Q: The target is the CMP/dCMP-type deaminase domain-containing protein from Bacillota, and the binder is a nanobody. Each chain is numbered sequentially.
Target sequence: MTELIQKQWKEHSICAAIVNEKMEIISTGKTTIAQTNDPTAHAEVNAIRSACKLLKTATLPTGYWLYSTFEPCPLCSSAIIWSGIDGVVYANDPRFRGSLPNWSFIKCKTILEQGYDIHPVALIEHFMLDDIKNYFTRHEI
Starting nanobody: QVQLQESGGGLVQAGGSLRLSCAASGSLSSFNGVGWYRQAPGKQREFVAISVRGLTDYAGSVKGRFTISRDNAKNTVYLQMNSLEPEDTAVYYCNVIRLVFDYWGQGTQVTVSA

In silico complex, binder last:
Amino acid sequence: MTELIQKQWKEHSICAAIVNEKMEIISTGKTTIAQTNDPTAHAEVNAIRSACKLLKTATLPTGYWLYSTFEPCPLCSSAIIWSGIDGVVYANDPRFRGSLPNWSFIKCKTILEQGYDIHPVALIEHFMLDDIKNYFTRHEI
Amino acid sequence: QVQLQESGGGLVQAGGSLRLSCAASGSLSSFNGVGWYRQAPGKQREFVAISVRGLTDYAGSVKGRFTISRDNAKNTVYLQMNSLEPEDTAVYYCNVIRLVFDYWGQGTQVTVSA
């Protein structure tokens, strides 16, 4: 998680990582929407795509978790369910980002709960929140 | 279905130590996360500590003073609280997480006198 926070600061973007059952980082991702002209190129989606490409699978193995610096939006929450990820950890969410627009217009928790029949996903909220909770406020001028 | 019982609270002078225990009715390994929260009178419940897949996180106000641990053989989660301050006075709640759901104990009172 500390490495992920440092990546967010350096790249000024939301960052995500896929971690295997042995707690090894398999892939990372950052937001690349403008660079790729792809509105779906969110950090979480990019991390999932990279992990699946590396492992040559459309569904990640048991025990794979996603770590993100910010609450997954509805797009990314759905991608998490479809990818076979068993759990999600995130740090920040709209409650702590000041005046920025709320792109999490449906809570990740709600989507993961309602997606149970497709794939159950554990959720840990606000992990290491104090380390990054003012990021968006500080970069708002 | 999930039952949690906290113990180890009490009255302690500032600078002292306490260890809270939380006994779970089921196997600790079945939970995705285990943690501690606290609630002072007139305040909202606040995060204290969590353990997830061997990783730990702490509220900034307790970091370096509090340590979360677990004993899977005893199905017990611990919170070691050192260098206690009057501001640590609260009801402490054990928390476990299974999927998207949180489960809570009844709480144990910790009072730190000046």

A: One thing applies throughout: both the structures and the binding outcomes are computed, by scoring interfaces that a model generated, and nothing here is measured.

Q: Hey, Val52 to Trp plus Val100 to Asp: good idea or bad idea for binding?

A: Bad idea; predicted binding drops a long way, and the start remains the current lead. Val52, in the second binding loop (CDR2), sits against the target's Trp65 and Ile124. Val100, in the third loop (CDR3), rests on the target's Glu113. With both mutations, the model can't settle on a trustworthy placement. Asp100 would probably put a negative charge beside Glu113, which is also negative, but the pair was tested together, so the blame can't be divided.

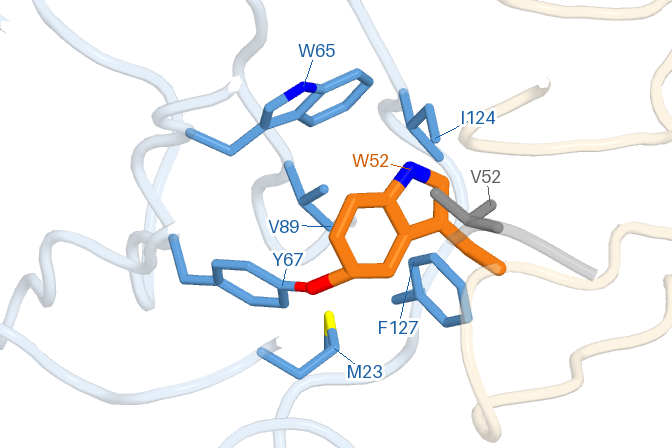
Close-up of Val52 to Trp near the target's Trp65, Ile124 and Phe127, with the old side chain gray, the new one orange and target residues blue. Here and below, any dashes link polar atoms that lie close in one sampled model; a bond that most other predictions lack is treated as absent in the text.

Q: Is the combination of Ile97 to Pro, Leu99 to Phe and Val100 to Ala harmful or helpful to the complex with the target?

A: Harmful, by a large predicted margin, so the lead is unchanged. All three positions are in CDR3. In the lead, Ile97 touches the target's Ile124, and Val100 touches Glu113. Leu99 lies on the target's Tyr116 and Pro120, while its backbone hydrogen-bonds to the backbone of Leu123. None of this can be assumed in the variant, whose modelled placement is unreliable. Proline is a likely contributor, since it restricts the backbone of a loop that relies on a backbone hydrogen bond.

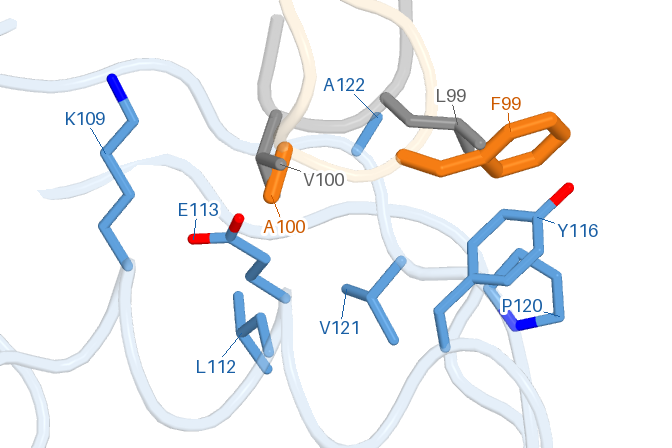
Close-up of Leu99 to Phe and Val100 to Ala near the target's Glu113, Tyr116 and Pro120.

Q: With Asn32 to Trp and Phe101 to Arg, is binding to the target tightened or loosened?

A: Loosened, and heavily, according to the prediction; the lead stays put. Asn32, in the first loop (CDR1), contacts the target's Trp65 and Ala122, and Phe101 in CDR3 lies against Glu113. Neither new side chain gets a dependable position. Arg101 carries the opposite charge to Glu113, so charge alone would not have foretold this. Trp32 may simply be too large for the space Asn32 occupies.

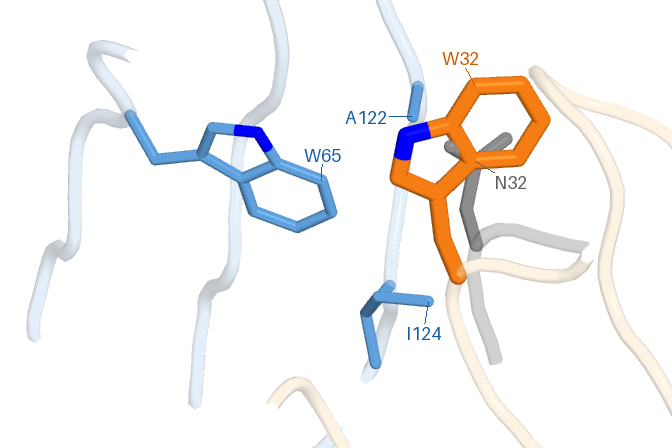
Close-up of Asn32 to Trp near the target's Trp65, Ala122 and Ile124.

Q: Estimate whether Ile97 to Tyr with Leu99 to Thr improves, impairs, or maintains binding.

A: Likely impairs, and severely; the lead is kept. Ile97 meets the target's Ile124, one greasy side chain against another, and Leu99 covers Tyr116 and Pro120. The variant has no believable modelled pose to replace those contacts. Thr99 is smaller and more polar than leucine, so it probably covers Tyr116 and Pro120 less well, though Tyr97 could be equally at fault.

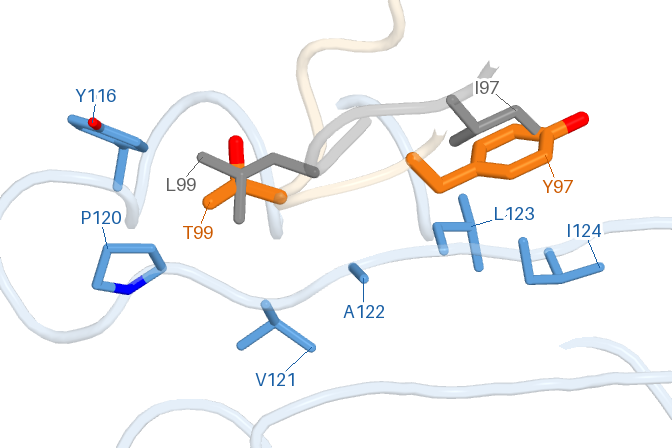
Close-up of Leu99 to Thr and Ile97 to Tyr near the target's Tyr116, Pro120 and Ile124.

Q: Hey, what about Asn32 to Trp, Val52 to Trp and Arg53 to Met together: good idea or bad idea?

A: Bad idea; the predicted loss is large, and the lead holds. Asn32 and Val52 both touch the target's Trp65. Next to them in CDR2, the Arg53 side chain hydrogen-bonds to the backbone of the target's Asn20 and Gly63 and also lies along Met23 and Trp65. The model finds no secure arrangement for the triple mutant. Met53 can cover a greasy surface but is a poor substitute for arginine's hydrogen bonds, which may be part of the cost.

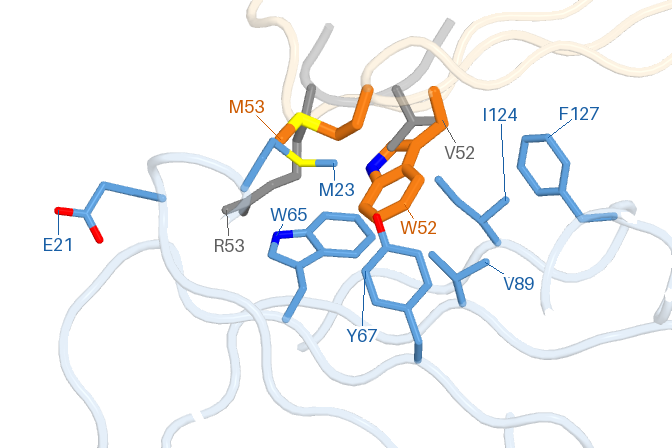
Close-up of Val52 to Trp and Arg53 to Met near the target's Met23, Trp65 and Ile124.

Q: Is Arg53 to Tyr, made along with Phe101 to Val, harmful or helpful to the complex?

A: Harmful, again by a wide predicted margin, and the lead doesn't change. Arg53 has the same role as before, bonding to the backbone of Asn20 and Gly63 on the target, and Phe101 leans on Glu113. Neither replacement is placed with any certainty. Tyr53 is uncharged and has less hydrogen-bonding capacity than arginine, a plausible weakness here. Val101 also gives up an aromatic ring, so the two effects remain tangled.

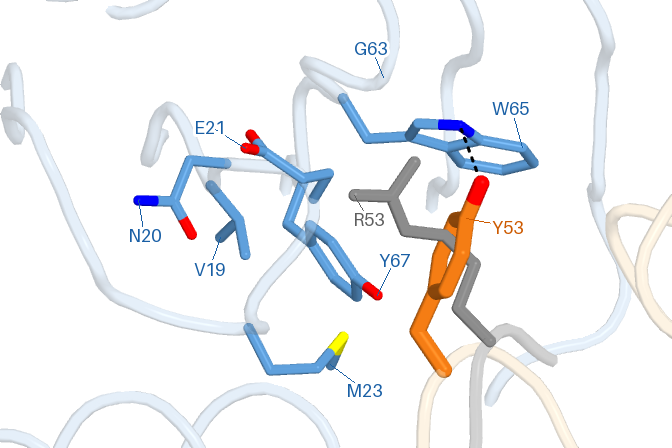
Close-up of Arg53 to Tyr near the target's Asn20, Met23, Gly63 and Trp65.

Q: With Asn32 to His and Asp102 to Glu, is binding tightened or loosened?

A: Tightened, by the prediction, and clearly so. Both mutations are carried forward in a new current lead. His32 keeps the contacts Asn32 had with the target's Trp65 and Ala122, and its aromatic ring may suit Trp65 better. At the far end of CDR3, Asp102 had a salt bridge with the target's Lys109. Glu102 loses it and ends up near Glu125, another negative charge. That looks unfavorable, so the contacts don't fully explain the gain.

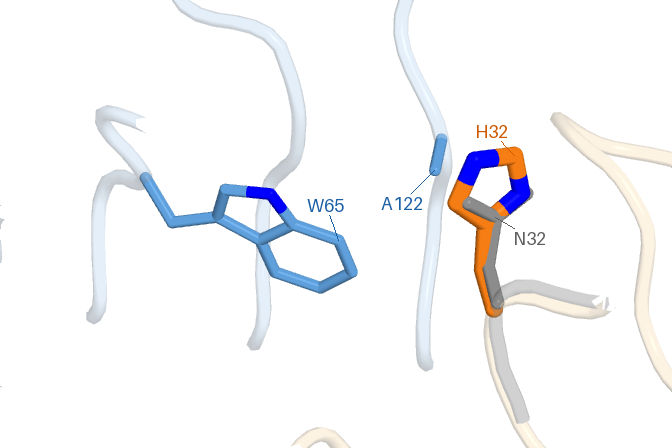
Close-up of Asn32 to His near the target's Trp65 and Ala122.

Q: Estimate whether Ile50 to Trp, Asp57 to Val and Leu99 to Met improve, impair, or maintain binding.

A: Likely impair, and by a lot, so the lead with His32 and Glu102 stands. Ile50 in CDR2 touches the target's Phe127. Asp57, also in CDR2, contacts Phe127 and Met128 and hydrogen-bonds through its side chain to the backbone of Met128, despite lying near the negative Asp131. Leu99 still covers Tyr116 and Pro120. The variant's pose can't be trusted. Val57 cannot make that side-chain hydrogen bond, which is one likely cost among three simultaneous changes.

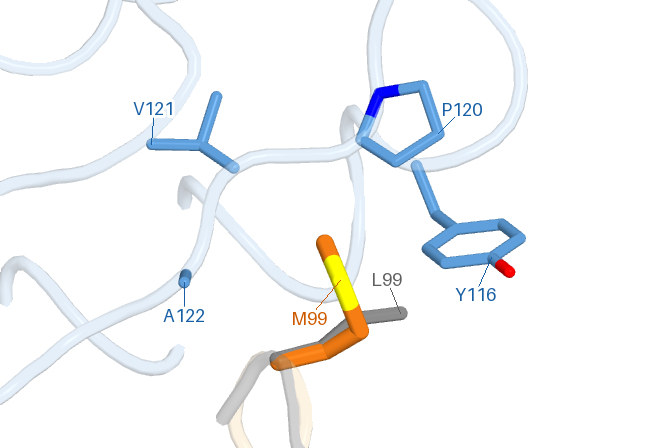
Close-up of Leu99 to Met near the target's Tyr116, Pro120 and Val121.

Q: Hey, His32 back to Asn, plus Leu99 to Asp: good idea or bad idea for binding?

A: Bad idea; predicted binding falls sharply, and the lead keeps His32 and Leu99. This time the pose is readable. Asn32 touches the same target residues as His32, Trp65 and Ala122. Asp99 gains a hydrogen bond to the target's Tyr116 and keeps the backbone bond to Leu123, but loses Pro120. Elsewhere, the binder's Phe101 comes away from Glu113. A charged side chain probably suits the greasy surface at Pro120 poorly, though the return to Asn32 may also contribute.

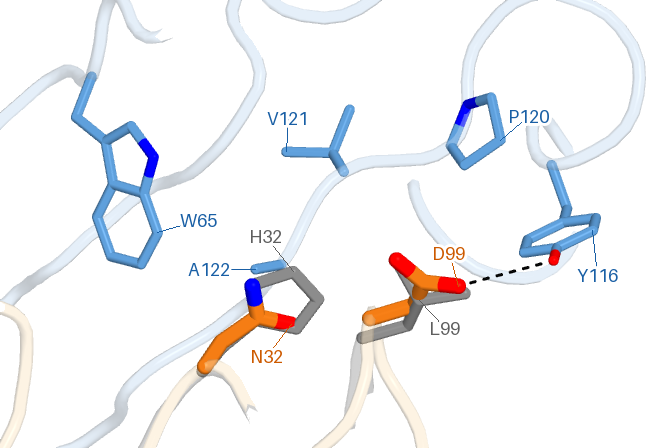
Close-up of Leu99 to Asp and His32 to Asn near the target's Trp65, Tyr116 and Pro120.

Q: Is Leu55 to Ile with Phe101 to Tyr harmful or helpful to the complex?

A: Helpful, the model predicts, by a clear step. Ile55 and Tyr101 join His32 and Glu102 in the new current lead. In CDR2, Leu55 touched the target's Met23 and Tyr67; Ile55 keeps Met23 but trades Tyr67 for Phe127. In CDR3, Tyr101 stays against Glu113 as Phe101 did and adds a hydrogen bond to it. That added bond is a reasonable explanation, although neither mutation was tested alone.

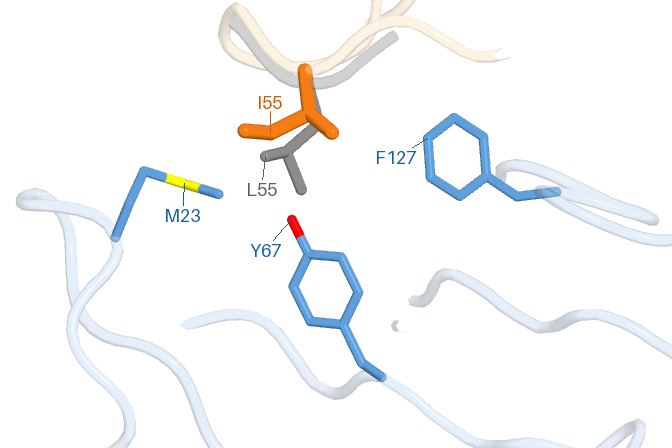
Close-up of Leu55 to Ile near the target's Met23, Tyr67 and Phe127.

Q: With Val52 to Leu and Arg53 to Trp, is binding tightened or loosened?

A: Loosened, with a large predicted drop; the lead is retained. Val52 now reaches the target's Phe127 as well as Trp65 and Ile124, and Arg53 still holds the backbone of Asn20 and Gly63. With the variant, the model loses any firm placement. Trp53 could offer an aromatic surface to Met23 and Trp65, but it lacks arginine's charge and much of its hydrogen-bonding ability, the likelier problem. The part played by Leu52 can't be separated.

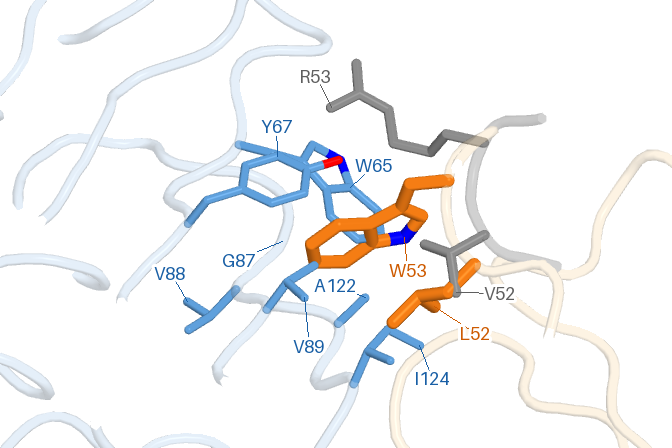
Close-up of Arg53 to Trp and Val52 to Leu, laid onto the earlier design's pose, near the target's Trp65 and Ile124.

Q: Estimate whether Asp57 to Asn with Leu99 to Glu improves, impairs, or maintains binding.

A: Likely impairs, and strongly, leaving the lead as it was. Asp57 bonds to the backbone of the target's Met128, and Leu99 lies on Tyr116 and Pro120. No reliable pose emerges for the pair. Asn57 is neutral and can still hydrogen-bond, so Glu99, bringing a charge to a largely greasy patch, is the more obvious suspect. That remains an inference, because the two were changed together.

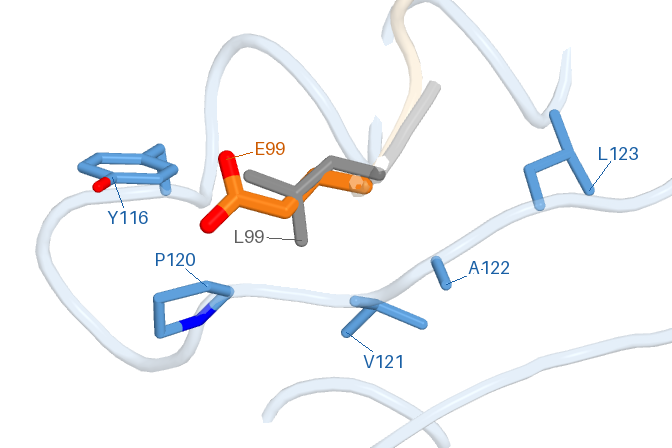
Close-up of Leu99 to Glu near the target's Tyr116, Pro120 and Leu123.

Q: Hey, Asp57 to Leu and Tyr101 to Glu: good idea or bad idea?

A: Bad idea; the predicted loss is large, and Asp57 and Tyr101 stay in the lead. Here the whole binder shifts on the target. Leu57 still touches Phe127 but no longer contacts Met128 or bonds to its backbone. Glu101 has no lasting contact, where Tyr101 had bonded to Glu113; repulsion between two negative side chains may be why. The shift brings the binder's Phe47 onto Phe127 and Ile55 onto Tyr135, but Val52 and Ile55 leave Phe127, and Gly60 loses its backbone hydrogen bond to Asp130.

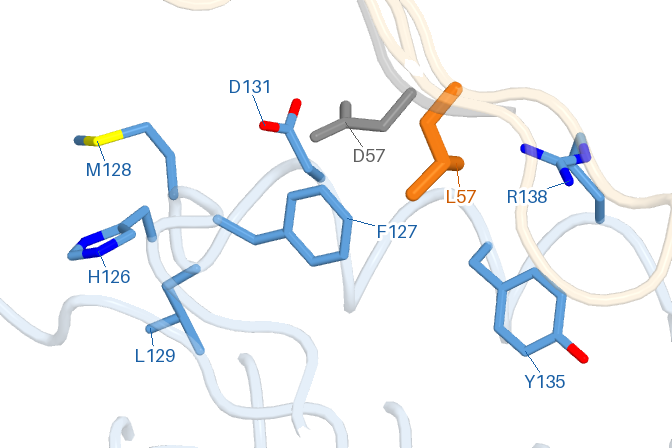
Close-up of Asp57 to Leu near the target's Phe127, Met128 and Asp131.

Q: Is Ile97 to Leu, paired with Tyr101 to Ile, harmful or helpful to the complex?

A: Harmful, with a steep predicted decline, so the lead is untouched. Ile97 touches the target's Ile124, and Tyr101 both contacts Glu113 and hydrogen-bonds to it. The variant isn't placed convincingly. Ile101 has no polar group to bond to Glu113, which may account for some of the loss. Leu97 is as greasy as isoleucine and differs only in shape, so its share is hard to judge.

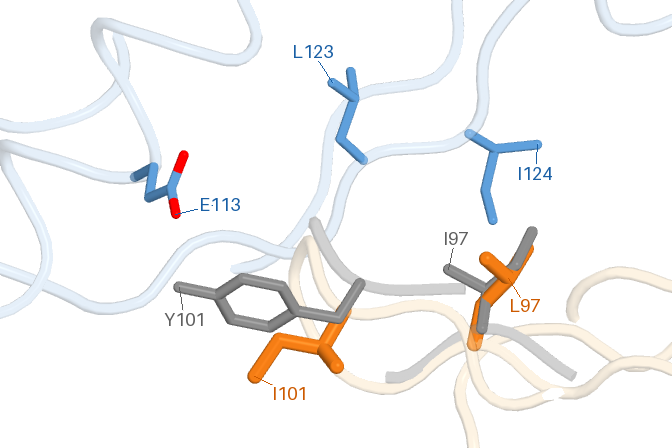
Close-up of Ile97 to Leu and Tyr101 to Ile near the target's Glu113 and Ile124.

Q: With Gly33 to Tyr, Val100 to Phe and Glu102 to Ile, is binding tightened or loosened?

A: Loosened, and greatly, on the model's estimate; the lead survives intact. Gly33 in CDR1 only grazes the target's Ile124, Val100 rests on Glu113, and Glu102 sits near the similarly charged Glu125. Ile102 would remove that clash of charges, yet the variant has no dependable pose. Replacing glycine, which has no side chain, with bulky Tyr33 may crowd the interface, but three changes at once leave the cause open.

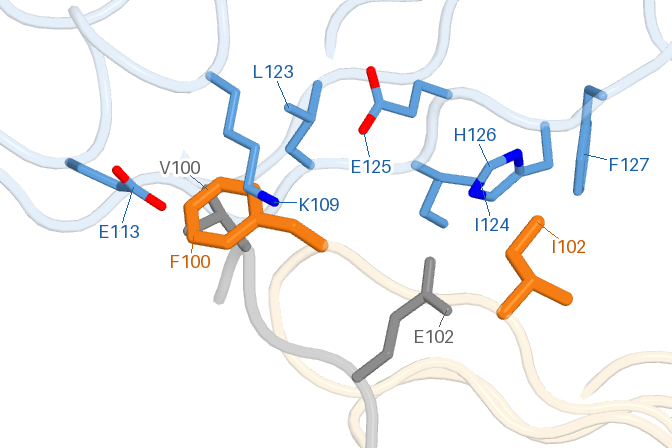
Close-up of Val100 to Phe and Glu102 to Ile near the target's Lys109, Glu113 and Glu125.

Q: Estimate whether Ile55 to Gln, Leu99 to Tyr and Glu102 to Gln improve, impair, or maintain binding.

A: Likely improve, by a clear margin, and all three enter the lead. Gln55 keeps the target's Met23 but gives up Phe127. Tyr99 retains Tyr116, Pro120 and the backbone bond to Leu123, and adds Val121. Gln102 is neutral and just brushes Glu125, where Glu102 had brought a second negative charge. The wider contact from Tyr99 is a likely source of the gain, but no variant isolates it.

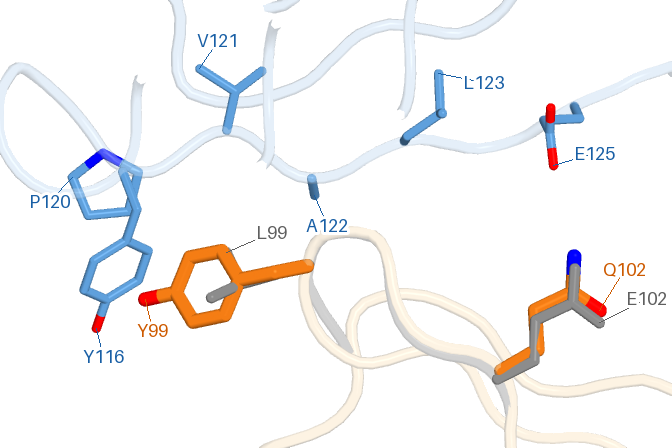
Close-up of Leu99 to Tyr and Glu102 to Gln near the target's Tyr116, Pro120, Val121 and Glu125.

Q: Which design ends up best overall, and how does it differ from the start?

A: This last lead is the best, and it is predicted to bind far better than the start. It carries Asn32 to His, Leu55 to Gln, Leu99 to Tyr, Phe101 to Tyr and Asp102 to Gln.
Final nanobody: QVQLQESGGGLVQAGGSLRLSCAASGSLSSFHGVGWYRQAPGKQREFVAISVRGQTDYAGSVKGRFTISRDNAKNTVYLQMNSLEPEDTAVYYCNVIRYVYQYWGQGTQVTVSA

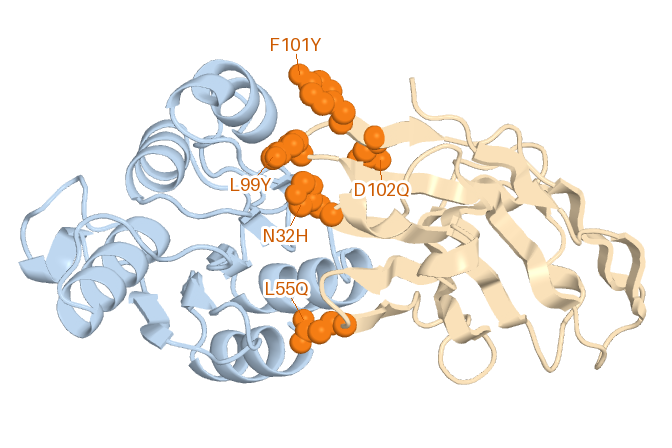
The whole final complex, with the target pale blue, the binder pale orange and the side chains that differ from the start shown as orange spheres.

Q: So what does this target want from a binder?

A: The predictions favor a mostly greasy center with polar groups at a few set points. Val52 and Ile97 cover the target's Trp65 and Ile124, and every replacement tried there fails, always in company with other changes. Ile50 against Phe127 and Val100 by Glu113 also look best left alone. Position 32 favors a mid-sized side chain such as histidine over tryptophan.

Arg53 should stay: methionine, tyrosine and tryptophan all appear in failed designs, and none matches its hydrogen bonds to the backbone of Asn20 and Gly63. Asp57 is also worth keeping for its place beside Met128, since valine, asparagine and leucine all fare badly in combination.

In CDR3, position 99 favors tyrosine across Tyr116, Pro120 and Val121, and acids look unwise there. Position 101 favors tyrosine, which can hydrogen-bond to Glu113; a second acid facing Glu113 is best avoided. Position 102 tolerates a polar side chain, with neutral glutamine in the best design. Position 55 is forgiving, as leucine, isoleucine and glutamine all appear in successive leads. Because the mutations nearly always came in groups, these are leanings to test one at a time, not settled rules.